Target, a cadherin domain of human Protocadherin-16: PQPWELRVSEDALLGSEIAQVTGNDVDSGPVLWYVLSPSGPQDPFSVGRYGGRVSLTGPLDFEQCDRYQLQLLAHDGPHEGRANLTVLVEDVNDNAPAF

Starting binder, an 88-residue minibinder: NHNNISGADMSNEDWLRVLRASAAKHARIIRKTKRIIRRVQRKLRKDPGSKALLRYLRQAKKALRILQINFKGDLPSVAYFEAAIAAQ

The two are predicted to dock like this:
Amino acid sequence: PQPWELRVSEDALLGSEIAQVTGNDVDSGPVLWYVLSPSGPQDPFSVGRYGGRVSLTGPLDFEQCDRYQLQLLAHDGPHEGRANLTVLVEDVNDNAPAF
Amino acid sequence: NHNNISGADMSNEDWLRVLRASAAKHARIIRKTKRIIRRVQRKLRKDPGSKALLRYLRQAKKALRILQINFKGDLPSVAYFEAAIAAQ
Repeated sequence: PQPWELRVSEDALLGSEIAQVTGNDVDSGPVLWYVLSPSGPQDPFSVGRYGGRVSLTGPLDFEQCDRYQLQLLAHDGPHEGRANLTVLVEDVNDNAPAF
Repeated sequence: NHNNISGADMSNEDWLRVLRASAAKHARIIRKTKRIIRRVQRKLRKDPGSKALLRYLRQAKKALRILQINFKGDLPSVAYFEAAIAAQ
């Protein structure tokens, strides 16, 4: 199923998994590797190259950015799969420490 | 619909562009995360019992490990498409 939506609390822990992607999610058979096409140079997400785990790798702040549009690409040898993922940041009235 | 960057239509050059952007992002965020870790460590020297700073340091180190692994995953793919373009 392409595109889908995830909700993530702004106080989600760094390093936490926010999604696990499979070939079915990107309209693909068995997948050799994944990449996130960056939506910006500082977006706080990263996908595991071979496992498809999408992780939070930077802090979220609802007041700075309340949503991200990400494109996941997958390569299965002769072809590629893709899906759009919208991440909605939920306001919880506590911010992560500033850096 | 940009969901339709065409499936089998991405050229080697298109793939290289995406993979280089991924690698560049990872490198930038790795540098930023290392700076954050150093800053938190400095704050901990002034407040060594801070549970909040210790918790955040653990989280930041976990994020750094994930970023480093994924950056290393980018590099062979970049090399593959560089070689493919050179062979065209």

The site spanned the target's strands and neighbouring loops. The binder's first helix lay over target Trp33, Val35, Leu73 and His75, with the preceding loop beside target Glu80 and Arg82. Its second helix ran past target Leu14, Thr57, Ser46 and Arg49. All structures and binding outcomes here were computed, not measured.

## Step 1: Ser6 and Asp9

Mutating Ser6 to Asn and Asp9 to His appeared to improve predicted binding over the starting sequence. Position 6 gave up a backbone hydrogen bond to target Arg82 and only grazed target Asp27. His9, like the aspartate before it, brushed target Glu80. Removing a negative charge there may have eased repulsion, although neither mutation was tested alone. This variant became the parent sequence, the base for further mutations.

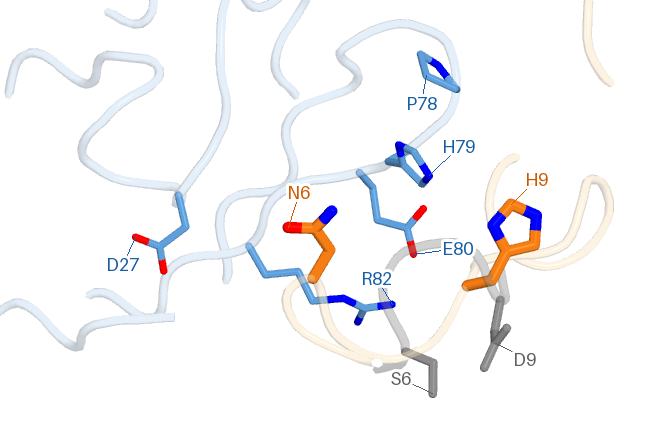
Ser6 to Asn and Asp9 to His near target Asp27, Glu80 and Arg82, with old side chains gray, new ones orange and target residues blue. Only one of the repeated predictions is pictured each time, with dashes for its possible hydrogen bonds; the text counts only contacts that most of the models share.

## Step 2: Met10 and Ile36

Met10 to Phe with Ile36 to Met gave a flat computed outcome, leaving the parent sequence in place. Phenylalanine reproduced methionine's packing against target Leu73, Glu80 and Arg82, suggesting that another hydrophobic side chain could serve. Neither residue at position 36 had a lasting contact with the target.

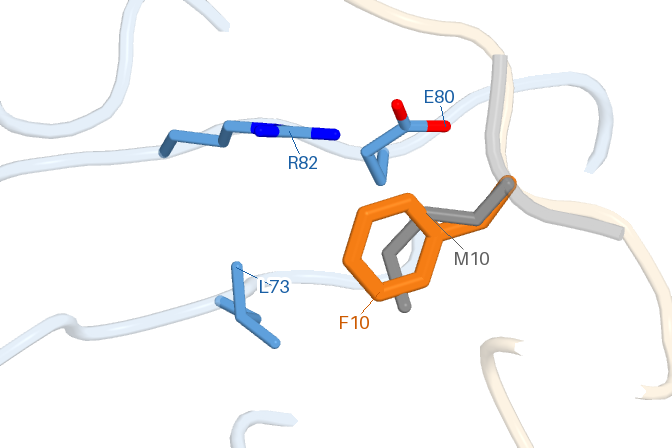
Met10 to Phe beside target Leu73, Glu80 and Arg82.

## Step 3: Ala8 and Asn70

Ala8 to Leu in the loop and Asn70 to Leu in the second helix greatly weakened predicted binding and were discarded. Ala8 had been peripheral, whereas Asn70 had hydrogen-bonded to target Ser46 and the backbone of target Val47. A leucine side chain cannot make those bonds, which may explain the loss, but the variant could not be placed reliably on the target.

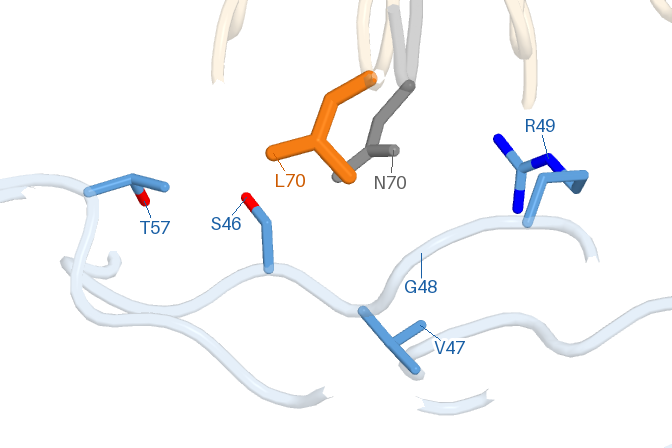
Asn70 to Leu beside target Ser46, Val47 and Thr57.

## Step 4: Met10 and Leu19

With Met10 to Arg and Leu19 to Ser, the binder was predicted to rank far below the parent sequence, which was retained. Arg10 formed a salt bridge with target Glu80, but the small, polar Ser19 lost leucine's contacts with target Trp33 and Val35. The new charge pair may have been poor compensation for uncovering this hydrophobic surface.

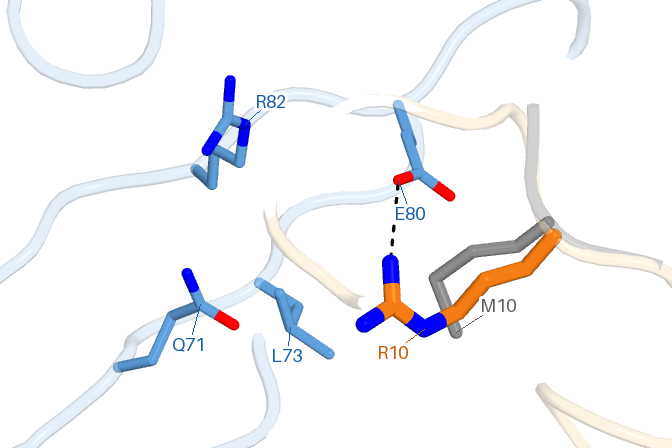
Met10 to Arg beside target Leu73, Glu80 and Arg82.

## Step 5: Leu19 and Lys25

Given Leu19 to Tyr and Lys25 to Arg, predicted binding rose slightly, and both joined the parent sequence. Tyr19 left target Trp33 but still covered Val35, adding packing and a hydrogen bond with target His75. Arg25 exchanged lysine's salt bridge to target Asp43 for a hydrogen bond to its backbone, and lay against target Pro38 and Pro41. Either mutation could have supplied the gain.

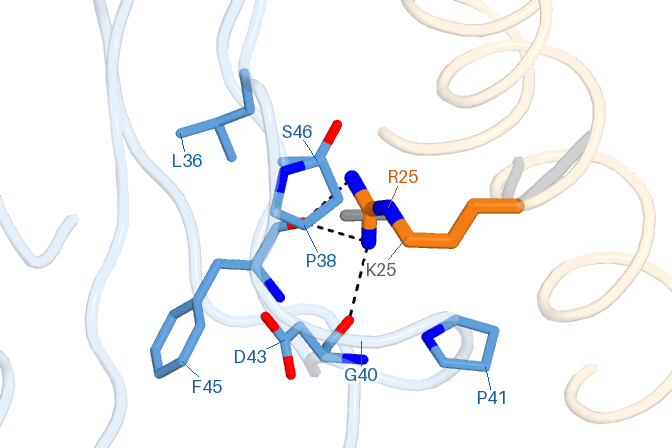
Lys25 to Arg among target Pro38, Pro41, Asp43 and Phe45.

## Step 6: Ala8 and Met10

After Ala8 to Arg and Met10 to Leu, modelled binding was on par with the parent sequence, and neither was kept. Arg8 gained packing and a backbone hydrogen bond with target Arg82, but brought two positive charges together. Leu10 kept its backbone bond to target Glu80 while losing target Leu73. Gains and costs may have cancelled.

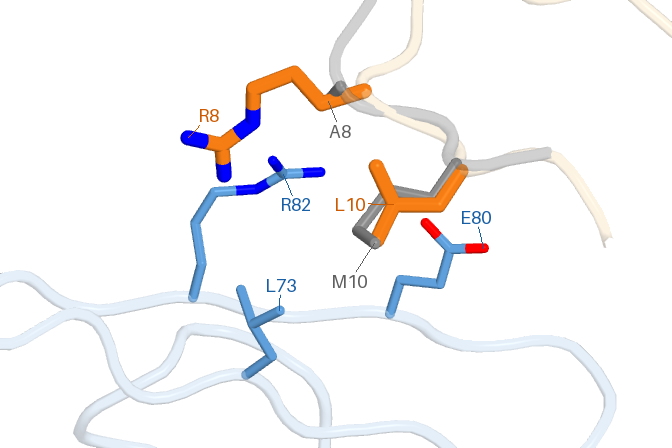
Ala8 to Arg and Met10 to Leu near target Leu73, Glu80 and Arg82.

## Step 7: Trp15 and Pro76

Trp15 to Met with Pro76 to Gln appeared to have little effect on predicted binding, so the parent sequence stood. Met15 still covered target Leu73 and His75, though without tryptophan's hydrogen bond to target Glu80. Gln76 added hydrogen bonds to target Arg49 and Tyr50, possibly offsetting that loss.

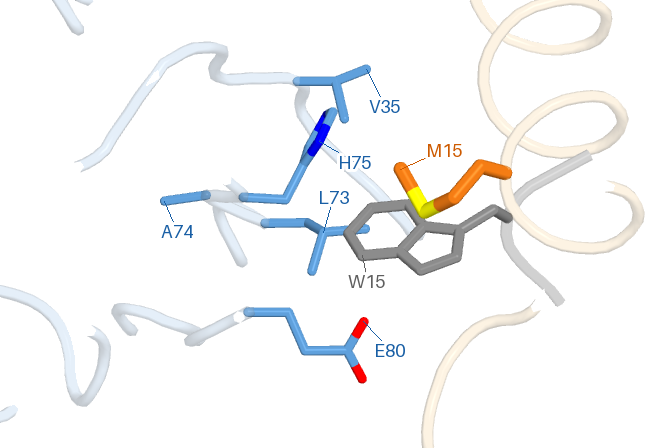
Trp15 to Met beside target Leu73, His75 and Glu80.

## Step 8: Gln59 and Ala63

For Gln59 to Trp with Ala63 to Gln, the computed outcome was strongly negative, and both were dropped. Gln59 had rested on target Leu13 and Leu14, hydrogen-bonding to the latter's backbone, while Ala63 had sat against target Thr57. Larger side chains may have crowded this close fit, but no dependable model of the complex emerged to confirm it.

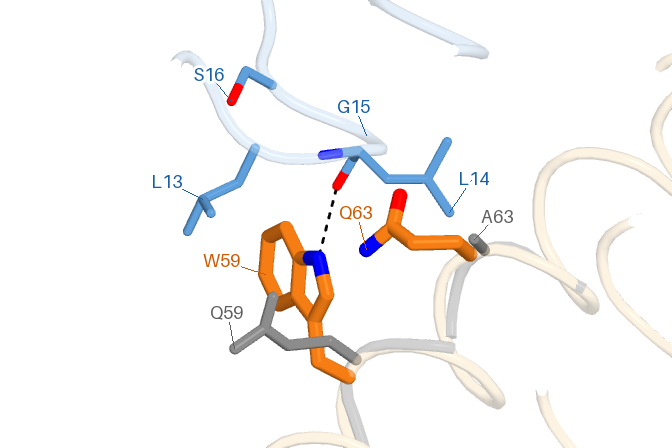
Gln59 to Trp and Ala63 to Gln near target Leu13, Leu14 and Gly15, with the old binder overlaid on the new pose.

## Step 9: Gly73 and Ala84

Two acidic mutations, Gly73 to Asp and Ala84 to Glu, left predicted binding about where it was and were not adopted. Asp73 preserved the backbone hydrogen bond to target Arg49 and leaned against that residue without forming a salt bridge. Position 84 stayed out of the interface.

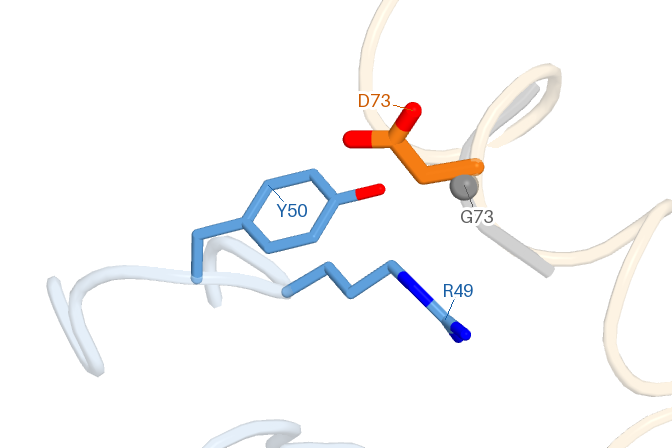
Gly73 to Asp beside target Arg49 and Tyr50.

## Step 10: Trp15 and Ile29

With Trp15 to Gln and Ile29 to Gln, the binder ranked below the parent sequence in predicted binding and was set aside. Gln15 hydrogen-bonded to target His75 and Glu80, and Gln29 to target Thr57 and the Asp43 backbone. However, tryptophan's packing over target Leu73 and His75, which methionine had preserved, was gone. That cover plausibly mattered more than added polar bonds, which must compete with water.

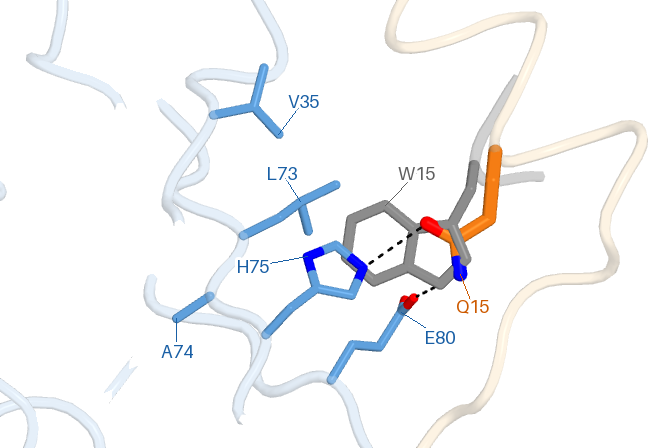
Trp15 to Gln beside target Leu73, His75 and Glu80.

## Step 11: His9 and Gly73

Given His9 to Asn and Gly73 to Glu, expected binding stayed level and the parent sequence was unchanged. Asn9 touched target Glu80 but lacked the hydrogen bond that histidine made in the current parent. Glu73 reached across target Arg49 and Tyr50 and bonded to the former's backbone. Again, an acid here formed no salt bridge.

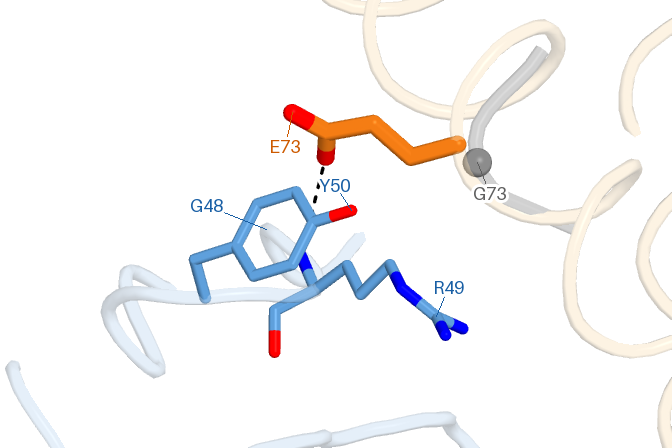
Gly73 to Glu beside target Gly48, Arg49 and Tyr50.

## Step 12: Ile5 and Ile29

After Ile5 to Leu and Ile29 to Met, predicted binding was slightly better than that of the parent sequence, and both were carried forward. Position 5 had no persistent target contact before or after. Position 29 remained marginal, with methionine skimming target Thr57 and Gly58. The contacts did not explain the gain.

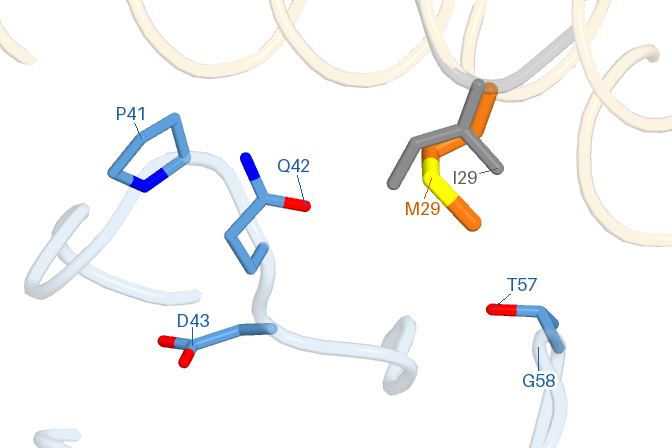
Ile29 to Met near target Asp43, Thr57 and Gly58.

## Step 13: Tyr19 and Ser77

Tyr19 to Arg with Ser77 to Ile appeared to impair modelled binding, and neither was retained. Arg19 still met target Val35 and bonded to the Tyr34 backbone, but lost target His75, as did binder Phe81. Ile77 replaced serine's hydrogen bond to target Arg49 with packing against target Trp33 and Arg49. Losses at either position could have been responsible.

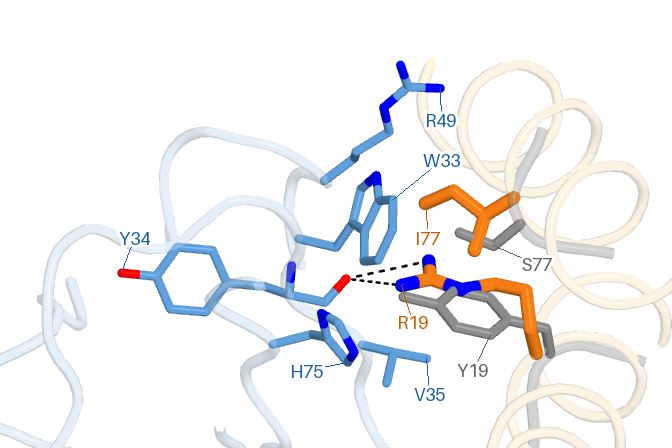
Tyr19 to Arg and Ser77 to Ile near target Trp33, Val35, Arg49 and His75.

## Step 14: His9 and Val18

Computed against the parent sequence, His9 to Ser with Val18 to Ile was neutral for binding and was not kept. Ser9 lost the hydrogen bond to target Glu80. The larger Ile18 maintained contact with target Val35 and Leu73 and also reached Pro38, perhaps balancing that loss.

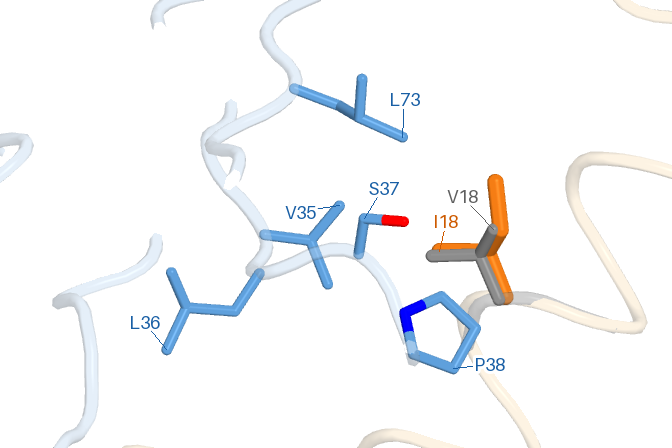
Val18 to Ile beside target Val35, Pro38 and Leu73.

## Step 15: Val18 and Ala60

Two larger hydrophobic side chains, from Val18 to Ile and Ala60 to Leu, left predicted binding essentially unchanged, and the parent sequence remained. Ile18 covered target Val35 and Leu73 as valine had. Leu60 settled against target Leu14 while binder Tyr56 lost that contact, suggesting an exchange with no net benefit.

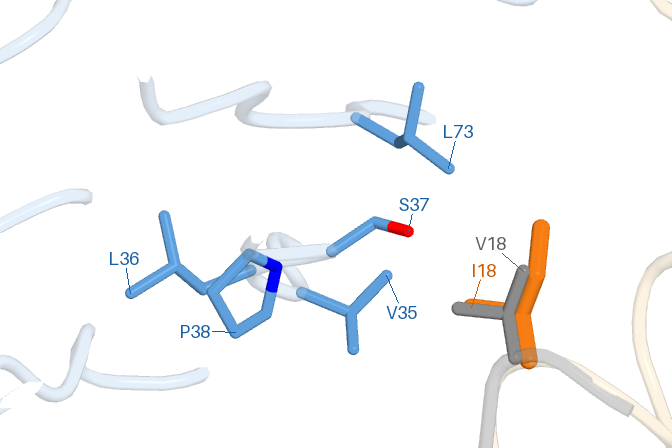
Val18 to Ile near target Val35, Ser37 and Leu73.

## The resulting design

The best design overall came from step 12: NHNNLNGAHMSNEDWLRVYRASAARHARMIRKTKRIIRRVQRKLRKDPGSKALLRYLRQAKKALRILQINFKGDLPSVAYFEAAIAAQ

It combined Ile5 to Leu, Ser6 to Asn, Asp9 to His, Leu19 to Tyr, Lys25 to Arg and Ile29 to Met. Its interface was confidently modelled, and its predicted binding ranked far above that of the start.

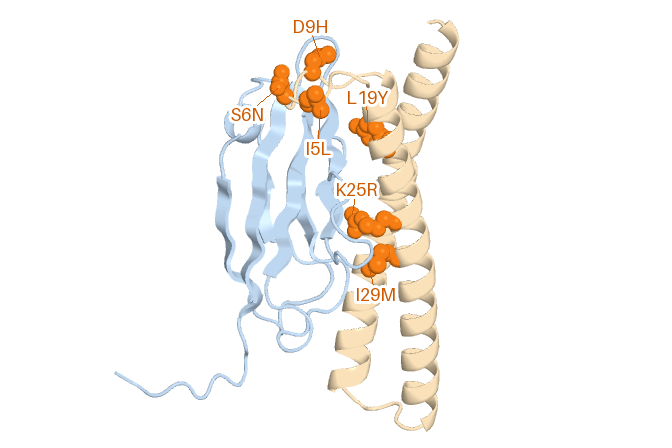
The final complex, with the target pale blue, the binder pale orange and side chains differing from the start as orange spheres.

Because mutations came in pairs, preferences at single positions remained inferences. The predictions favored hydrophobic or aromatic side chains at binder positions 10, 15, 18 and 19, covering target Val35, Leu73 and His75, with Tyr19 also supplying a hydrogen bond. They favored a non-acidic residue at binder position 9, beside target Glu80, and a long hydrogen-bond donor at position 25, reaching the target backbone around Phe45.

Along the second helix, the favored designs kept Gln59 against target Leu14, a small Ala63 against target Thr57, Asn70 bonded to target Ser46 and Val47, and Ser77 bonded to target Arg49. Binder position 73, which bonded through its backbone, tolerated acids. The changes to avoid, by these predictions, were added bulk at 59 and 63 together, a nonpolar replacement for Asn70, and strongly polar or charged residues at 10, 15 or 19, even when they offered a new hydrogen bond or salt bridge.